# Fitting an antibody to Immunity protein 35

How do you grip a surface where oily side chains and charges sit side by side? Our site on Immunity protein 35 mixes aromatic and aliphatic patches with acids and arginines. Covering the patches sheds water favorably, but covering a charge is costly unless the binder replaces the water it displaces.

Here is the target: MVTIQEARSLLEQYFVSHPPAISGELYIAPEWYEDASDFLPVWGAREFLVDGREAFARWDNRVIFIDKQTGEVHEGMRNLHVKKVNAMSQVAAPVN

And here is the starting antibody Fv: VH: EVQLVESGGGLVQPGGSLRLSCAASGFDILDYAMHWVRQAPGKGLEWVAYIRTLLLVTYYADSVKGRFTISADTSKNTAYLQMNSLRAEDTAVYYCARGSPSMSEETYIDTDLQYWGQGTLVTVSS VL: DIQMTQSPSSLSASVGDRVTITCRASQSIGSFLAWYQQKPGKAPKLLIYSATSLQSGVPSRFSGSRSGTDFTLTISSLQPEDFATYYCQQNERLPYTFGQGTKVEIK

Numbering runs sequentially along each chain. Antibody residues are labeled heavy or light, and all others belong to the target. Every structure and outcome here is a computed prediction, untested by experiment.

At the outset, heavy CDR-H2 stretches across the target from F48 to R78, while CDR-H3 and light CDR-L3 meet the loop around E54. Each variant adds one mutation to the running best and is compared with it.

## 1. Heavy Y59→D

We begin in CDR-H2, where heavy Y59 hydrogen-bonds to the backbone of target F48, L49 and G52 and lies against G52. With aspartate, the variant is predicted to bind worse, and we keep the starting design.

The new residue makes no lasting contact, and neighboring contacts with F48 and L49 also go. Aspartate is probably too short, and poorly suited to facing backbone carbonyls.

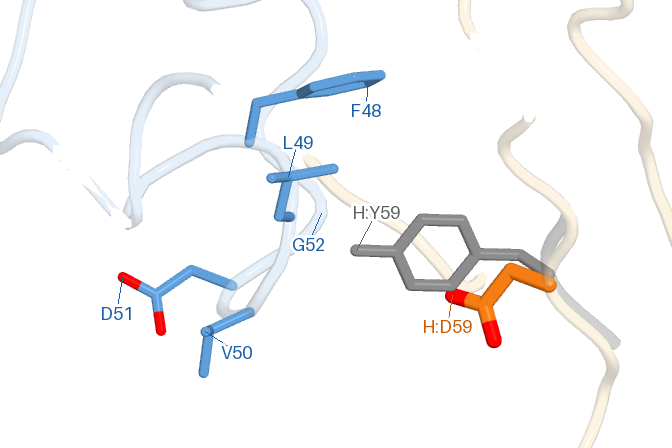
Heavy Y59→D beside target F48 through G52, with the old side chain in gray, the new one in orange and target residues in blue. Each close-up shows one of several predicted models, with close polar atoms joined by dashes; a bond that most other predictions lack is treated as absent in the text.

## 2. Heavy L30→F

Heavy L30, in CDR-H1, rests against target R78. Phenylalanine scores about level with leucine, so leucine stays.

The ring keeps R78 and reaches V82, while heavy L56 loses touch with L40. The extra surface seems to bring no net gain.

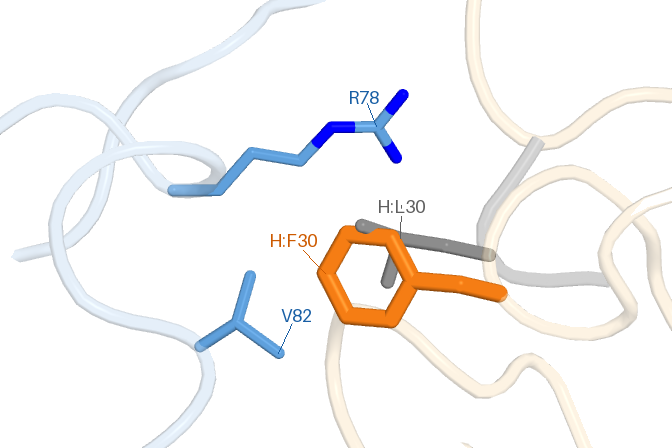
Heavy L30→F with target R78 and V82.

## 3. Heavy S100→R

In CDR-H3, heavy S100 hydrogen-bonds to target E54. Arginine here is expected to enhance affinity, and this variant becomes the running best.

Heavy R100 lies along E54 and forms a salt bridge with it. A charged partner for the carboxylate plausibly outweighs the costs: heavy I109 and T111 lose contacts, and acidic heavy D112 now sits near E54.

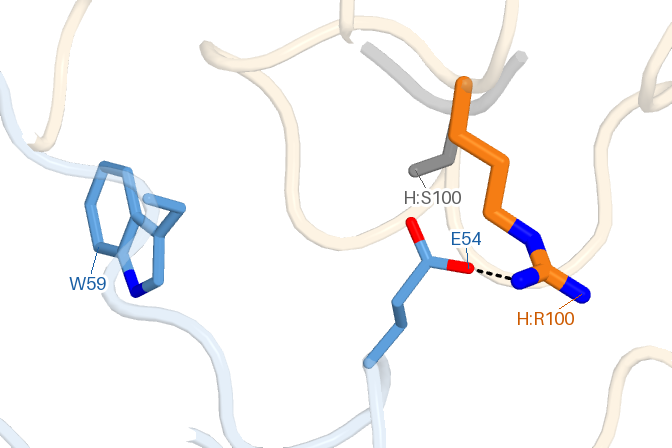
Heavy S100→R with target E54 and W59.

## 4. Heavy P101→G

Next door, heavy P101 has no persistent contact with the target. The glycine variant scores below the running best, and we retain proline.

Glycine makes no contact either, yet the salt bridge from heavy R100 to E54 disappears, as does the contact of heavy L55 with R58. Proline restricts the backbone and glycine frees it, so proline may be holding the loop in position.

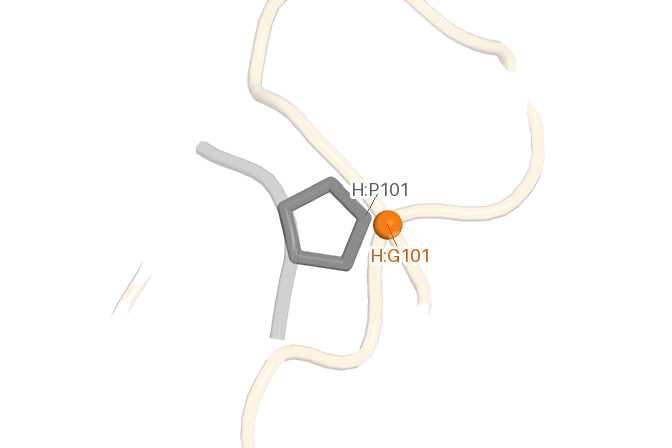
Heavy P101→G, with no target residue close enough to be drawn.

## 5. Heavy L55→F

Back in CDR-H2, heavy L55 leans on target R58. Phenylalanine leaves predicted affinity about where it was and is not carried forward.

The ring touches both R58 and D60. Meanwhile, heavy R52 trades its E54 salt bridge for a hydrogen bond to the R58 backbone, so gains and losses may cancel.

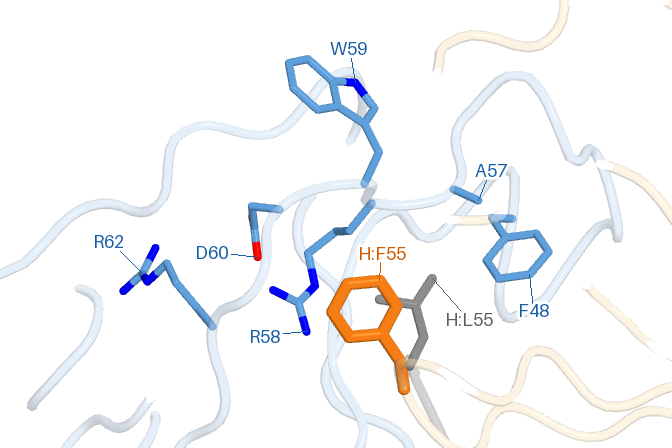
Heavy L55→F near target F48, A57, R58 and D60.

## 6. Heavy L30→I

In the running best, heavy L30 contacts target R78 and N79. The isoleucine variant is predicted to bind about as well, and we stay with leucine.

Isoleucine only grazes those residues. Since fuller contact with phenylalanine also makes little difference, close fit here seems to matter little.

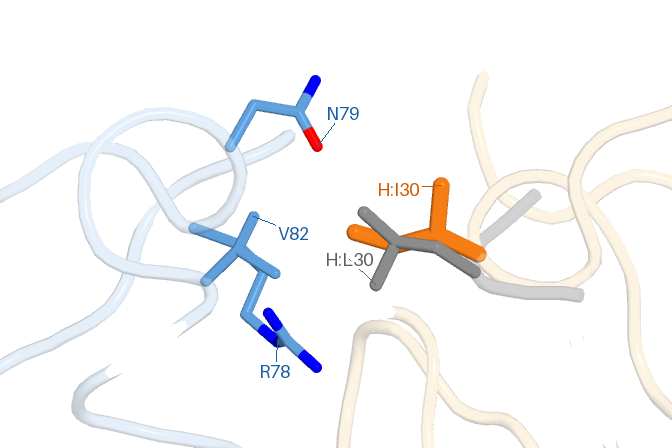
Heavy L30→I with target R78, N79 and V82.

## 7. Light Y96→K

Now to CDR-L3, where light Y96 sits against target E54 and hydrogen-bonds to it. Lysine scores on a par with tyrosine, which we keep.

Light K96 forms a salt bridge to E54, but heavy R52 and R100 both lose theirs. The positive groups appear to compete for one carboxylate.

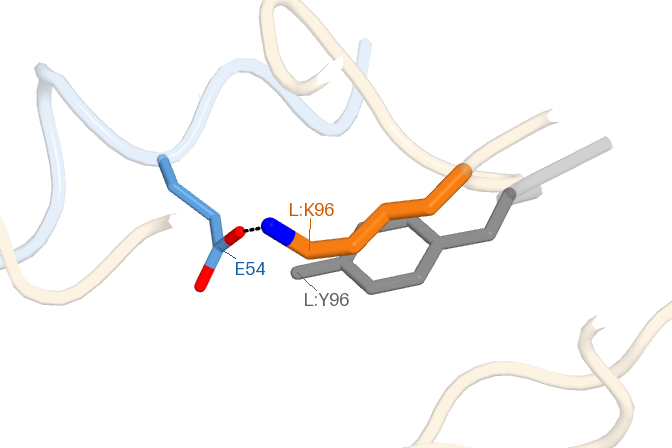
Light Y96→K with target E54.

## 8. Heavy L55→I

We return to heavy L55 and its contact with target R58. Isoleucine is expected to leave affinity essentially unchanged, and the running best stands.

It keeps R58 and adds F48. All three hydrophobic side chains tried here fare alike, suggesting that exact shape is secondary.

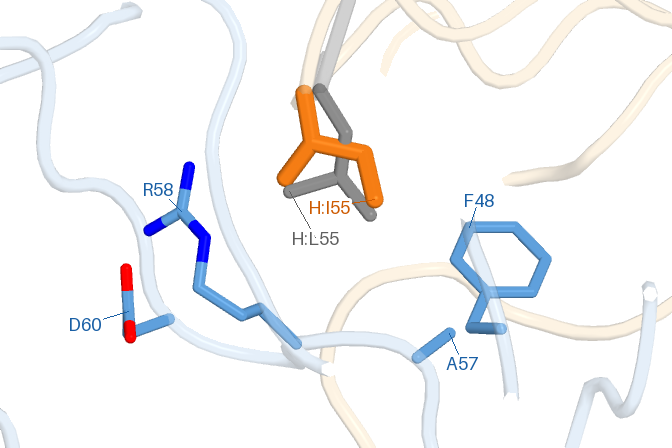
Heavy L55→I near target F48, A57, R58 and D60.

## 9. Light E92→Y

Light E92, in CDR-L3, makes a salt bridge with target R53. With tyrosine, the antibody is predicted to bind better, giving us a new running best.

Light Y92 lies against R53 and hydrogen-bonds to it through both side chain and backbone. Neighboring light R93 no longer crowds R53 with a like charge, and it gains contact with D51. An exposed salt bridge competes with water, so packing combined with hydrogen bonding may be worth more.

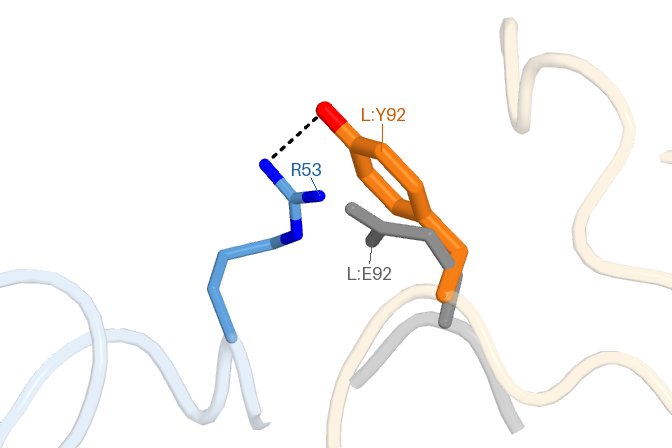
Light E92→Y with target R53.

## 10. Light L94→S

Two residues along, light L94 covers target G52, and their backbones share a hydrogen bond. Serine scores far below the running best, so we keep leucine.

The backbone bond survives, but the packing vanishes. Heavy Y59 also loses its bond to G52, and light Y92 its backbone bond to R53. Glycine leaves the target's main chain exposed, and leucine probably both covers it and steadies the surrounding bonds.

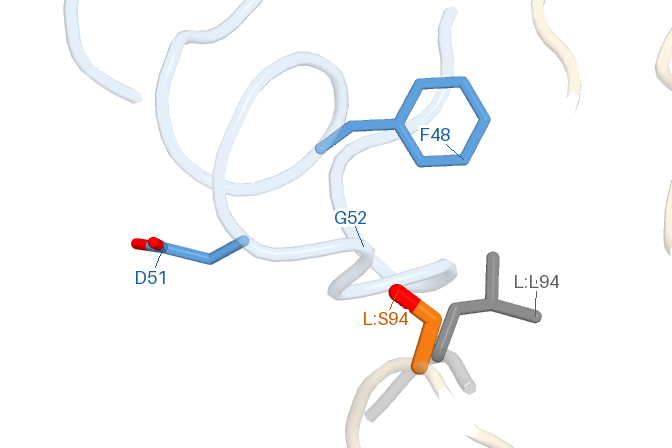
Light L94→S with target F48, D51 and G52.

## 11. Heavy S102→V

Heavy S102, in CDR-H3, just brushes target R58, W59 and D60. Valine brings no clear change in predicted binding and is set aside.

It is equally peripheral, apparently too distant for its hydrophobic surface to help. Heavy R52 again gives up its salt bridge without an evident penalty.

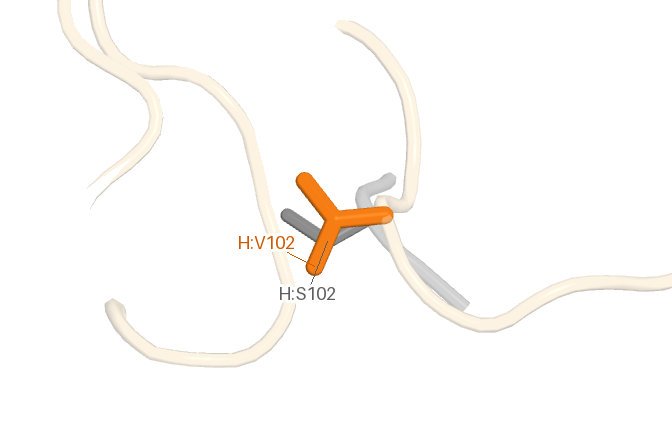
Heavy S102→V, with no target residue near enough to be shown.

## 12. Heavy L56→F

In CDR-H2, heavy L56 nestles against a hydrophobic patch made of target Y33, L40 and V85. The phenylalanine variant scores roughly even with the running best, and leucine remains.

The ring keeps those partners and adds V42 and R78, while heavy L30 and R52 lose some packing. The patch seems to have room for a ring without rewarding it.

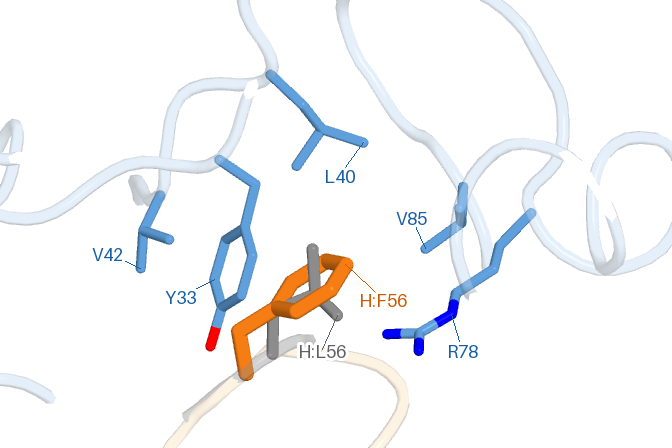
Heavy L56→F with target Y33, L40, V42, R78 and V85.

## 13. Light L94→V

Consider again light L94, which covers target G52 and bonds to its backbone. Valine is expected to reduce affinity, though less than serine, and we retain leucine.

Valine touches D51 and G52, but its backbone hydrogen bond moves to D51, and heavy Y59 again loses its bond to G52. The order of leucine, valine, then serine suggests that both hydrophobicity and reach matter.

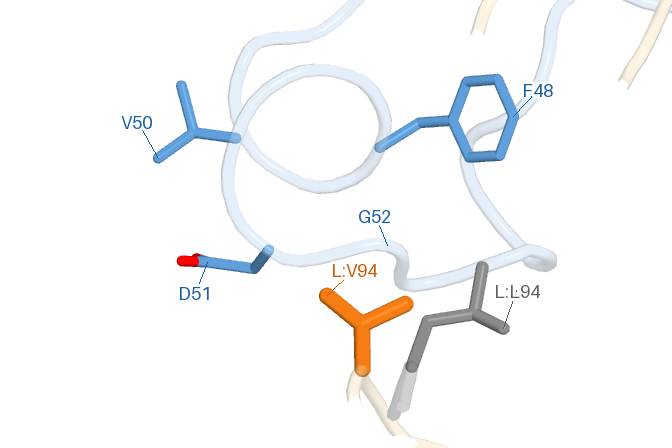
Light L94→V with target F48, V50, D51 and G52.

## 14. Light F32→L

In CDR-L1, light F32 makes only glancing contact with target R53. Leucine is predicted to bind much the same and is not adopted.

Even that faint contact fades, with no changes elsewhere, so the ring probably contributes little.

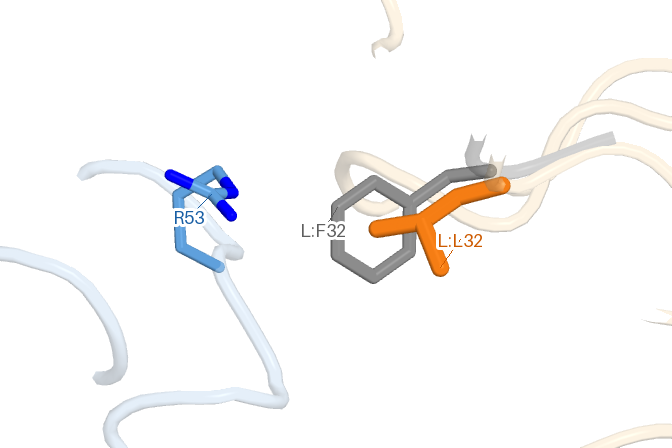
Light F32→L with target R53.

## 15. Heavy R52→N

Heavy R52, in CDR-H2, touches target F48 and A57 and forms a salt bridge with E54. The asparagine variant scores above the running best and takes its place.

Asparagine merely skims F48, so its own contacts do not explain the gain. Elsewhere, heavy L54 gains a backbone hydrogen bond to R78 and heavy M103 settles against W59 and D60, although heavy L56 loses V85. With heavy R100 already serving E54, a second bulky cation may be redundant, and removing it may let the loops settle.

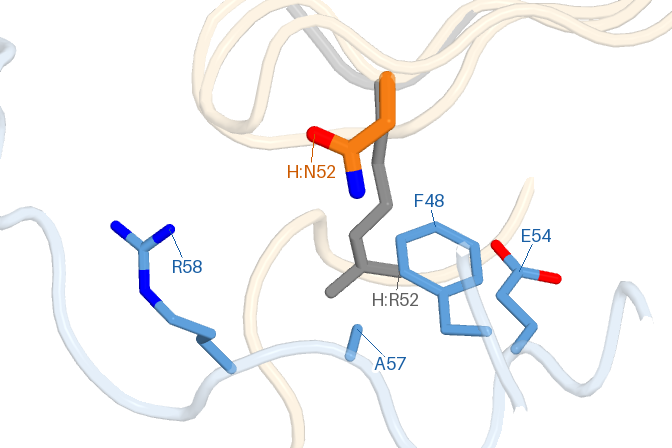
Heavy R52→N near target F48, E54, A57 and R58.

## 16. Light F32→Y

Light F32 still only brushes target R53. Tyrosine has little effect on expected affinity, and phenylalanine stays.

The contact remains marginal, and the hydroxyl finds no steady partner. As with leucine, the position appears to lie outside the working interface.

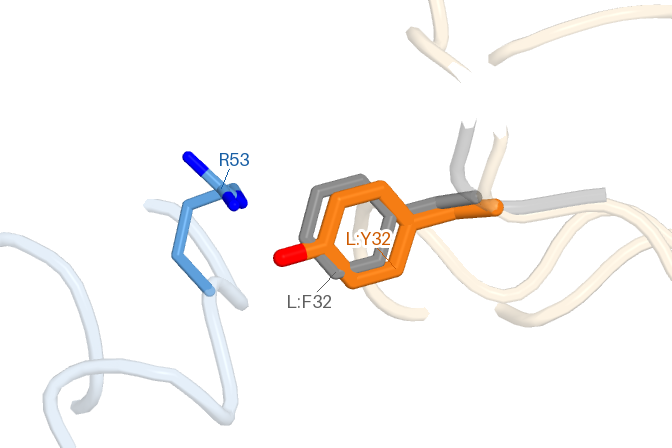
Light F32→Y with target R53.

## 17. Light Y92→D

Light Y92 lies against target R53 and hydrogen-bonds to it. With aspartate, the variant is predicted to bind worse, and tyrosine is kept.

Aspartate only skirts G52, R53 and E54, forming no salt bridge, and light R93 is once more close to the like charge of R53. Both acids tried here trail tyrosine, suggesting that opposite charge cannot replace the ring's close fit.

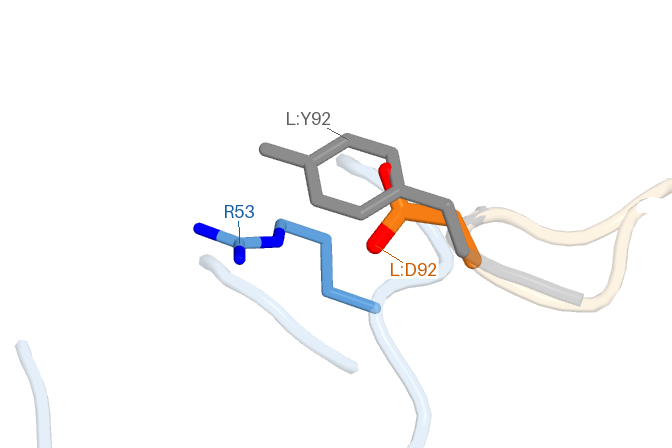
Light Y92→D with target R53.

## What this target wants

The best design overall carries heavy S100→R, light E92→Y and heavy R52→N. It is predicted to bind far better than the start, and its interface is modelled with confidence.

Its sequence is: VH: EVQLVESGGGLVQPGGSLRLSCAASGFDILDYAMHWVRQAPGKGLEWVAYINTLLLVTYYADSVKGRFTISADTSKNTAYLQMNSLRAEDTAVYYCARGRPSMSEETYIDTDLQYWGQGTLVTVSS VL: DIQMTQSPSSLSASVGDRVTITCRASQSIGSFLAWYQQKPGKAPKLLIYSATSLQSGVPSRFSGSRSGTDFTLTISSLQPEDFATYYCQQNYRLPYTFGQGTKVEIK

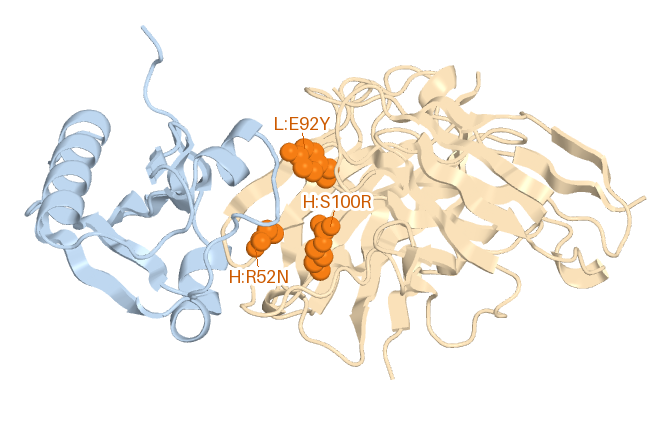
The whole final complex, with the target in pale blue, the antibody in pale orange and side chains that differ from the start as orange spheres.

The predictions point most strongly to the target stretch from F48 to E54. They favor leucine at light 94 to cover G52, tyrosine at heavy 59 to reach the backbone there, and tyrosine at light 92 against R53. For E54, they favor arginine at heavy 100, accompanied by hydrogen bonds from heavy Y50 and light Y96. Proline at heavy 101 and the smaller, neutral asparagine at heavy 52 seem to help indirectly.

CDR-H2 supplies a hydrophobic face, with heavy L56 on the Y33 and L40 patch and heavy V57 on F48 and L49, while its backbone bonds to R78. The hydrophobic swaps tried at heavy 30, 55 and 56 are tolerated without benefit, as are the changes at peripheral heavy 102 and light 32.

The predictions argue against shortening light 94, placing an acid at heavy 59 or light 92, or loosening heavy 101 with glycine. They also show no reward for crowding more positive charge around E54.